Nanobody recognition of a Klebsiella alpha-amylase

A methionine on a beta strand lies at the heart of this site on Klebsiella alpha-amylase, with nonpolar side chains around it and an arginine to one side. The binder is a nanobody of 114 residues, and the target sequence may represent just one domain of the enzyme. All structures and binding effects here are computed, and would need confirming by experiment.

Target: MGVQTLWFDHPNCIAFSRSGTDDDPGCVVIMSNGDEGEKTLTLGENYGNKRWRDFLGNREEIVETDGEGCATFTCNGGSVSVWVLEEVL

Starting nanobody: QVQLVESGGGLVQVGGSLRLSCVVSGSIEDIDILGWYRQAPGKRREMVADIFEEVFAIYAGSVKGRFTISRDNAKKTSYLQMNNVKPEDTGVYYCRLFNGEGYWGQGTQVTVSS

A model of the two together, with the target as the first chain:
Amino acid sequence: MGVQTLWFDHPNCIAFSRSGTDDDPGCVVIMSNGDEGEKTLTLGENYGNKRWRDFLGNREEIVETDGEGCATFTCNGGSVSVWVLEEVL
Amino acid sequence: QVQLVESGGGLVQVGGSLRLSCVVSGSIEDIDILGWYRQAPGKRREMVADIFEEVFAIYAGSVKGRFTISRDNAKKTSYLQMNNVKPEDTGVYYCRLFNGEGYWGQGTQVTVSS
Repeated sequence: MGVQTLWFDHPNCIAFSRSGTDDDPGCVVIMSNGDEGEKTLTLGENYGNKRWRDFLGNREEIVETDGEGCATFTCNGGSVSVWVLEEVL
Repeated sequence: QVQLVESGGGLVQVGGSLRLSCVVSGSIEDIDILGWYRQAPGKRREMVADIFEEVFAIYAGSVKGRFTISRDNAKKTSYLQMNNVKPEDTGVYYCRLFNGEGYWGQGTQVTVSS
């Protein structure tokens, strides 16, 4: 996997991402040990205008990053979601 | 390559305690999440607990307050402390590792008897 980036700005909801490589597309992980979690984060232009789905199937919506790779990613309360690029599924 | 080996399963009396261990071996650079899942006969495998690093854990509602997950990153090991066990805790307990890809252990049987 690529470089890990962390968002630990809330005690009950964390996120991290791993940048992709030529062989691995990368991911965004959101975890909450409280209520439904969300994190707005920016992944950079390499991930701009992409569609993301929860690989674990815990969330049904599609997340779309803007041109700078910014989006709000979510997870259910007391749970985790692993967001991956739809195009690699 | 990467192997997850569970240990510590067995027979435990209702209200008793049991500690499960999972050792990660092989060539692996990153371990983001270590977790424990379980499957009772005829049921789907369900999350019991997941832990990110050594500090951030989540639990299924049915085990919160009774089970504690921890991990030792130096030993590449996760632990599940099961206290005040109930008959519904019976099942095969699987270790899981996530680092962008998911890995499973072979499972260890836990049987709660009266």

Numbering runs sequentially along each chain and follows no antibody scheme. At the outset, the binder's Ile33 in CDR1 and Phe52, Phe56 and Ile58 in CDR2 surround that methionine, target Met31. Binder Asp30 and Asp32 form salt bridges with target Arg18, while Phe98 in CDR3 rests on target Cys27, Val29 and Val82. Each candidate is made from, and compared with, the best design so far, called the reference. Replacements always refer to the binder.

The first candidate is p.Phe52Trp/p.Ile58Met/p.Phe98Val, and its predicted interaction with the target suffers greatly. In the reference, Phe52 lies against target Leu6, Phe8, Ile14, Phe16 and Met31, and Ile58 against Met31, Asn33 and the stretch from Gly78 to Val80. The variant yields no reliable bound structure. A larger ring, a more flexible chain and a smaller side chain may each spoil the fit despite being hydrophobic, but their effects cannot be separated.

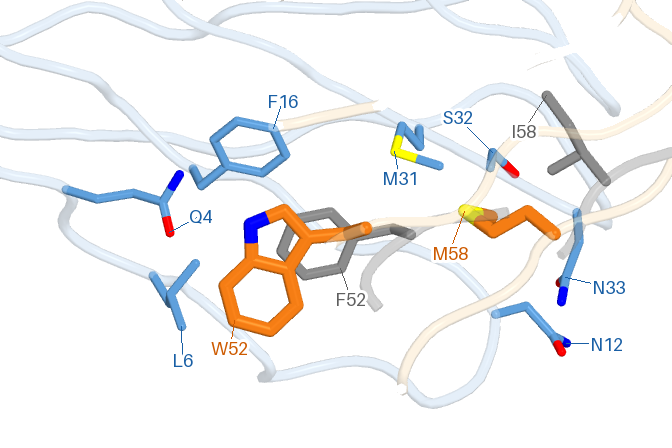
The p.Ile58Met and p.Phe52Trp replacements near target Leu6, Phe16, Met31 and Asn33, with old side chains in gray, new ones in orange and target residues in blue. These views use one predicted model apiece and draw its polar contacts as dashes; the text goes by what most predictions agree on, which may be fewer bonds.

The p.Ile31Leu variant is predicted to associate about as readily as the reference. Neither isomer makes a lasting target contact from this CDR1 position, which probably explains the indifference, although binder Phe56 loses touch with target Cys13. The starting design remains the reference.

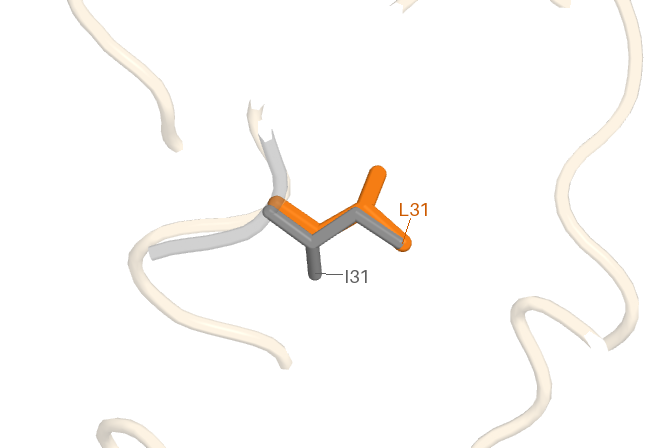
The p.Ile31Leu replacement, with no target residue near enough to be drawn.

For p.Ile58Met/p.Phe98Tyr, the takeaway is that predicted binding deteriorates sharply. The replacements affect both the CDR2 contact around target Val80 and the CDR3 contact around Val82. The complex is too uncertain to show what either new side chain does, and the pair is discarded.

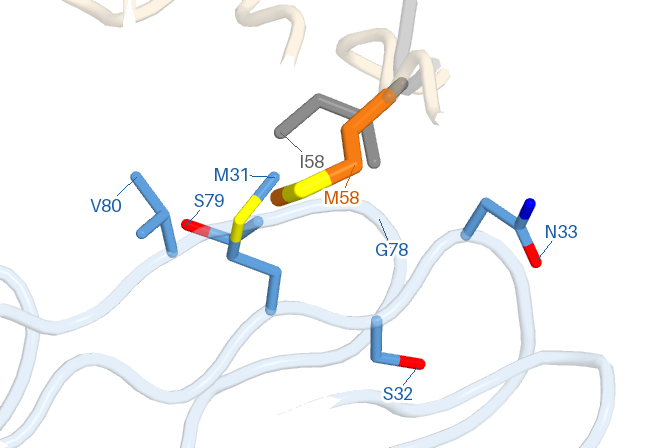
The p.Ile58Met replacement beside target Met31, Asn33, Ser79 and Val80.

With p.Ile31Leu/p.Gly100Tyr/p.Gly102Leu, the modelled interaction benefits. In CDR3, Gly100 only grazes target Cys27, whereas Tyr100 spreads over Met1, Asp24, Pro25, Gly26 and Cys27. Leu102 reaches target Leu56, where glycine has no steady partner. Leu31 still makes no contact and is neutral alone, so the gain probably comes from the CDR3 pair covering previously unused surface, in unknown shares. This candidate becomes the reference with all three replacements.

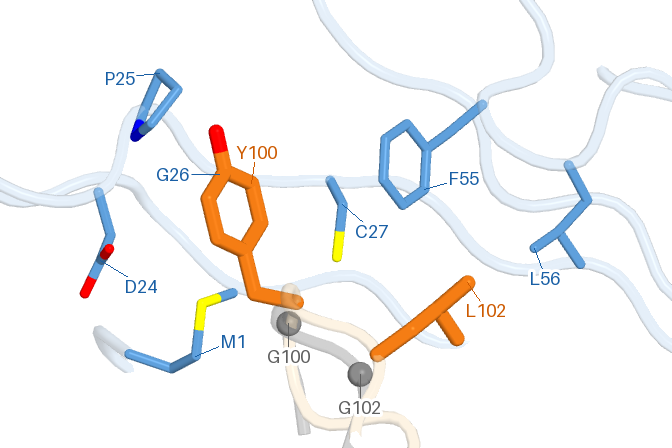
The p.Gly100Tyr and p.Gly102Leu replacements among target Met1, Asp24, Pro25, Cys27, Phe55 and Leu56.

Carrying p.Ile58Met alone, the nanobody is expected to associate less readily than the reference. Methionine keeps the contacts with target Met31, Asn33, Gly78 and Ser79 but gives up Val80. Binder Ile33 also parts from target Phe16, and binder Phe52 from target Leu6. The branched isoleucine seems to fill this spot in a way that helps seat its neighbors, and it stays.

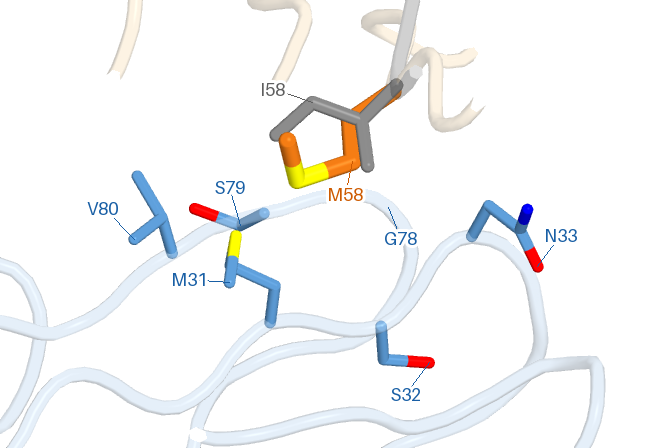
The p.Ile58Met replacement with target Met31, Asn33 and Gly78 to Val80.

The result for p.Asp50Trp/p.Phe52Ile is a steep fall in predicted binding. In the reference, Asp50 of CDR2 just brushes target Met31 and Val80, and Phe52 covers the hydrophobic patch around Phe16. No dependable pose emerges for the variant. Tryptophan may crowd the interface, or isoleucine may leave the patch underfilled, and neither is kept.

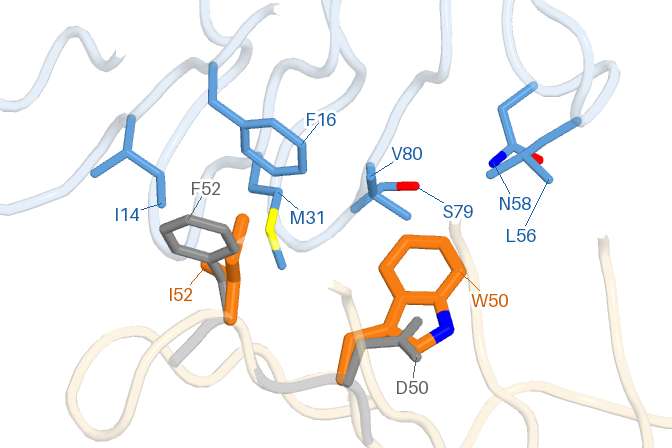
The p.Phe52Ile and p.Asp50Trp replacements, laid onto the earlier design's pose, near target Ile14, Phe16, Met31 and Val80.

The computed interaction between the target and the p.Phe98Tyr variant benefits. The ring keeps target Cys27 and Val82 and exchanges Val29 for Phe55. Nearby, binder Tyr100 leaves target Cys27 and gains a hydrogen bond to the backbone of Gly2. The added hydroxyl has no evident hydrogen-bond partner, so the advantage may lie in a resettling of CDR3. The earlier failure alongside p.Ile58Met, on a different background, was thus a poor guide to tyrosine itself. This candidate is the new reference.

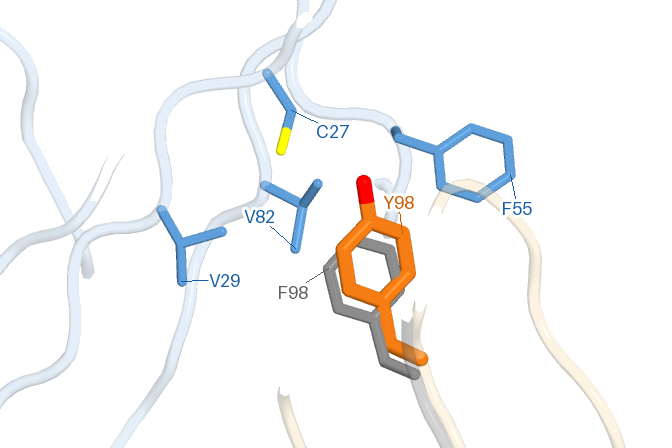
The p.Phe98Tyr replacement with target Cys27, Val29, Phe55 and Val82.

The p.Phe52Met/p.Asn99Asp/p.Tyr100Phe variant is predicted to associate far less readily than the reference. Met52 holds target Ile14, Phe16 and Met31 and picks up Val29, but abandons Gln4, Leu6 and Phe8. Asp99 loses the contact that asparagine makes with target Met1. In the reference, Tyr100 lies on target Met1, Arg18, Asp24 and Pro25 and hydrogen-bonds to the backbone of Gly2 and Ser19. Phe100, lacking the hydroxyl, retains only the packing on Arg18 and Asp24. A hydrogen bond from binder Asp32 to target Gln4 also disappears. Any of these losses could contribute, and the reference stands.

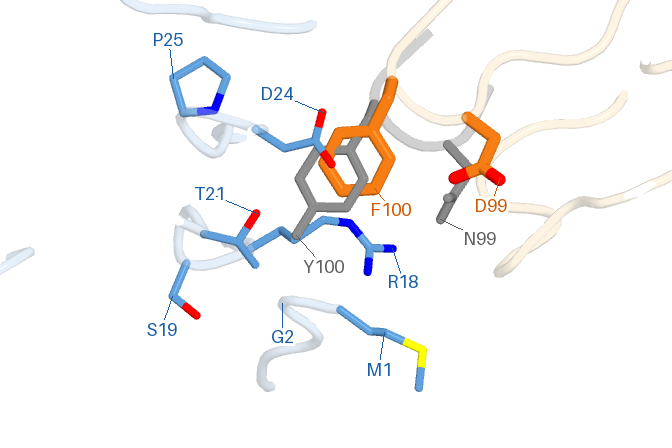
The p.Tyr100Phe and p.Asn99Asp replacements near target Met1, Gly2, Arg18, Ser19, Asp24 and Pro25.

When p.Ile58Met is made on the reference that now carries Tyr98, predicted binding deteriorates. Again methionine misses target Val80, and binder Ile33 and Phe52 lose target Phe16 and Leu6, respectively. The bond from binder Asp32 to target Gln4 goes too. Similar losses on two backgrounds suggest a real preference for the shape of isoleucine, which is retained.

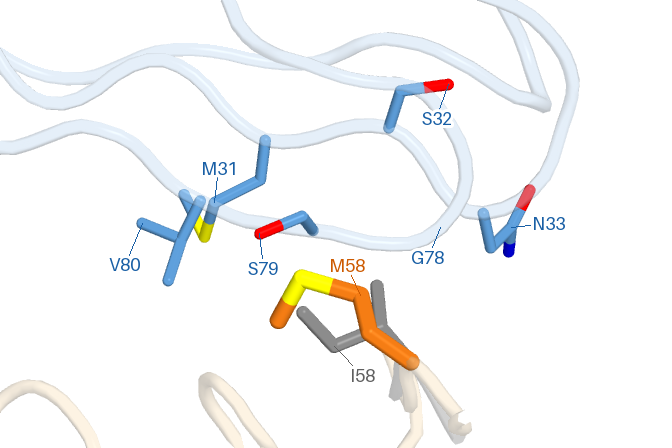
The p.Ile58Met replacement facing target Met31, Asn33, Ser79 and Val80.

With p.Glu29Ser, the modelled interaction suffers. Glutamate and serine alike only skim target Met1 from this CDR1 position, so direct contacts do not explain the result. Binder Asp32 does lose its hydrogen bond to target Gln4, hinting at an indirect effect on the loop. Glu29 stays.

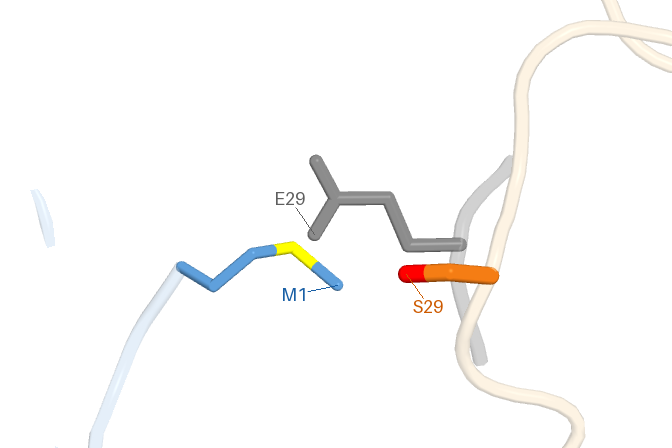
The p.Glu29Ser replacement next to target Met1.

The p.Asp30Asn/p.Asp50Glu/p.Tyr100Ser variant is expected to associate less readily than the reference. Neutral Asn30 gives up the salt bridge with target Arg18, while Glu50 remains as marginal to Met31 and Val80 as aspartate is. Ser100 hydrogen-bonds to target Asp24 but forfeits the tyrosine's packing and backbone bonds. Elsewhere, binder Asp32, Ile58 and Tyr98 lose target Gln4, Met31 and Cys27, respectively. A small polar contact apparently cannot repay these combined losses, and the candidate is set aside.

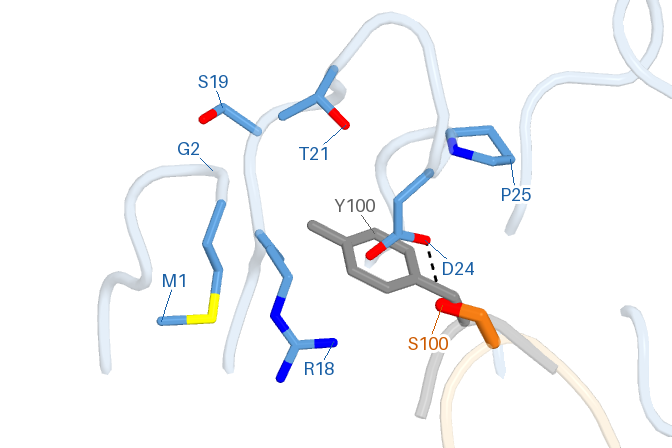
The p.Tyr100Ser replacement amid target Met1, Gly2, Arg18, Ser19, Asp24 and Pro25.

The takeaway for p.Glu101Gly is that predicted binding holds about steady. Glu101 in CDR3 sits near the like charge of target Asp24, and glycine removes that pairing while barely reaching Phe55. The repulsion may be weak, or its relief offset by a more flexible loop. The reference keeps Glu101.

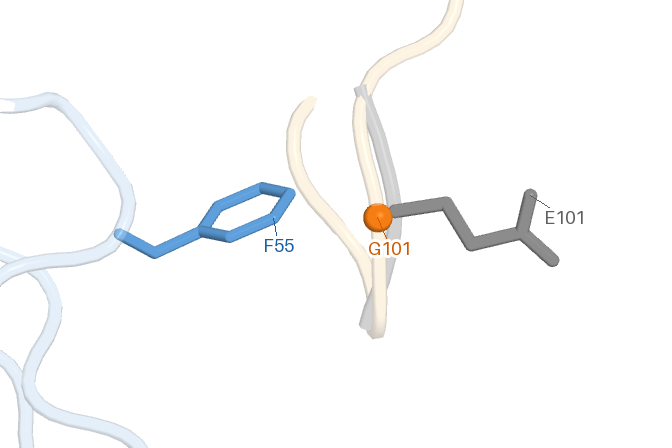
The p.Glu101Gly replacement near target Phe55.

For p.Glu29Ser/p.Asp50Asn/p.Ile58Met, the computed interaction suffers badly. The variant cannot be placed on the target with confidence. The replacements at 29 and 58 are each unfavorable alone, so the result says little about removing the charge of Asp50 beside target Met31 and Val80. None is adopted.

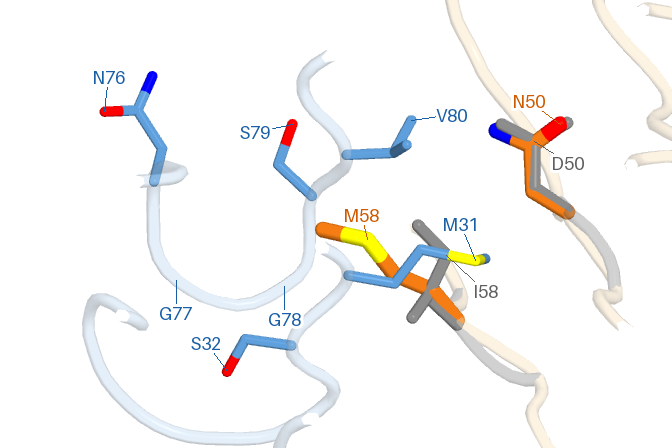
The p.Ile58Met and p.Asp50Asn replacements, laid onto the earlier design's pose, near target Met31 and Gly78 to Val80.

The p.Asp32Gly/p.Asp50Gly/p.Leu102Ile variant is predicted to associate much less readily than the reference. In the reference, Asp32 bonds to target Gln4, lies against Phe16 and pairs with Arg18, while Leu102 rests on Phe55 and Leu56. The variant has no trustworthy pose. Losing the aspartate's interactions is a plausible cause, though two new glycines could also loosen the loops, and the altered branching at 102 may matter. The reference is unchanged.

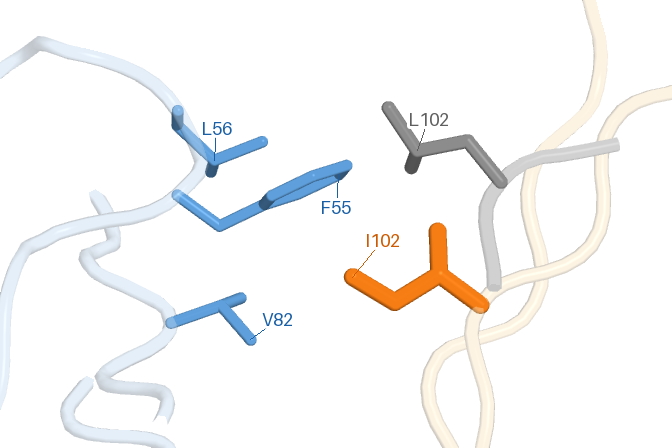
The p.Leu102Ile replacement beside target Phe55, Leu56 and Val82.

With p.Glu29Ser/p.Glu53Leu, predicted binding deteriorates markedly. Glu53 in CDR2 scarcely meets target Gln4, whereas leucine settles against Phe8. In CDR1, however, Ser29 drifts from target Met1, Asp30 loses its salt bridge with Arg18, and Asp32 loses Gln4 and Phe16. A new backbone hydrogen bond from binder Leu31 to target Arg18 evidently does not compensate. The disruption centers on the loop carrying serine, which is already unfavorable alone, and the pair is dropped.

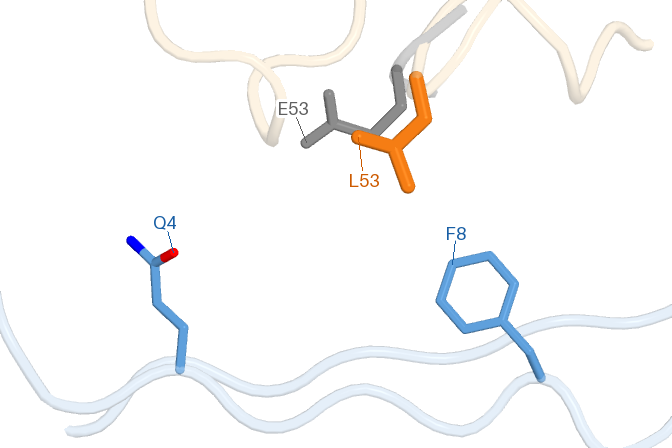
The p.Glu53Leu replacement with target Gln4 and Phe8.

The modelled interaction between the target and the p.Glu53Leu/p.Val55Thr variant benefits. Leu53 again packs against target Phe8, this time with Glu29 present and the CDR1 contacts intact. Neither valine nor threonine at CDR2 position 55 steadily touches the target. Extending the hydrophobic contact to Phe8 is the likelier explanation, although neither replacement is tested alone. Both are carried forward.

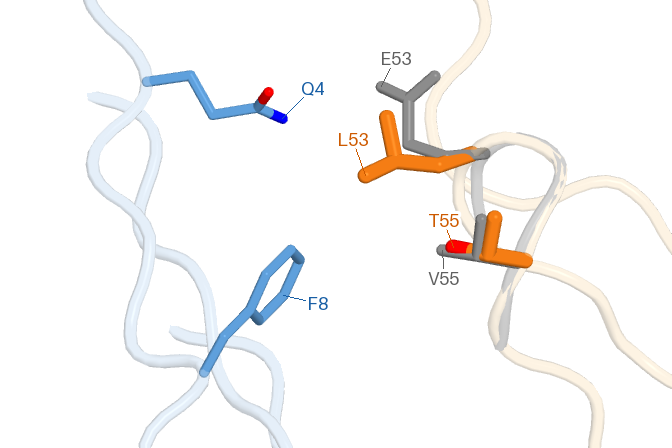
The p.Glu53Leu and p.Val55Thr replacements, shown with target Gln4 and Phe8.

This last candidate is the best overall, with a confidently modelled interface and far better predicted binding than the start. It carries p.Ile31Leu/p.Glu53Leu/p.Val55Thr/p.Phe98Tyr/p.Gly100Tyr/p.Gly102Leu.

Final nanobody: QVQLVESGGGLVQVGGSLRLSCVVSGSIEDLDILGWYRQAPGKRREMVADIFLETFAIYAGSVKGRFTISRDNAKKTSYLQMNNVKPEDTGVYYCRLYNYELYWGQGTQVTVSS

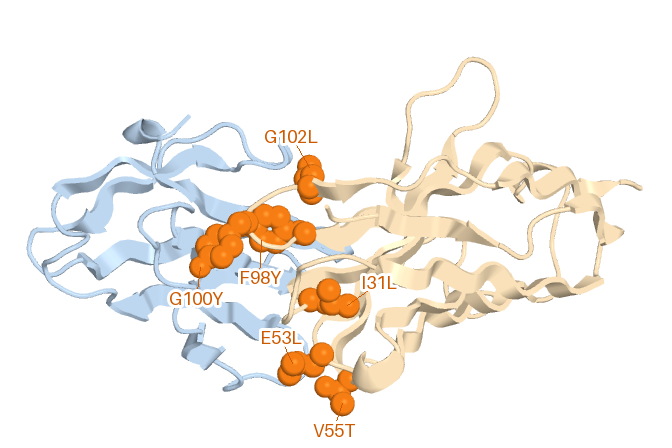
The whole final complex, with the target in pale blue, the binder in pale orange and side chains that differ from the start as orange spheres.

The predictions favor a binder that covers the target's hydrophobic strands around Phe16 and Met31 with closely fitting side chains: Ile33, aromatic Phe52 and Phe56, and branched Ile58, which also reaches target Val80. Leu53 appears to extend this cover to target Phe8. Beside that patch, the favored designs keep acidic residues at 30 and 32 to meet target Arg18, with Asp32 also bonding to Gln4. In CDR3 they carry Tyr98 against target Cys27, Phe55 and Val82, Tyr100 for both ring packing and hydrogen bonds to the target backbone, and Leu102 against target Phe55 and Leu56. Binder positions 31 and 101 tolerate the replacements tried.

The clearest things to avoid, on these predictions, are methionine at 58 and serine at 29, each unfavorable alone. Replacing Asp30, Asp32, Asp50, Phe52 or Tyr100 also accompanies weaker predicted binding, though only in combinations. This target appears to reward new nonpolar contact at the edge of the site, provided the central packing and the CDR1 salt bridges remain in place.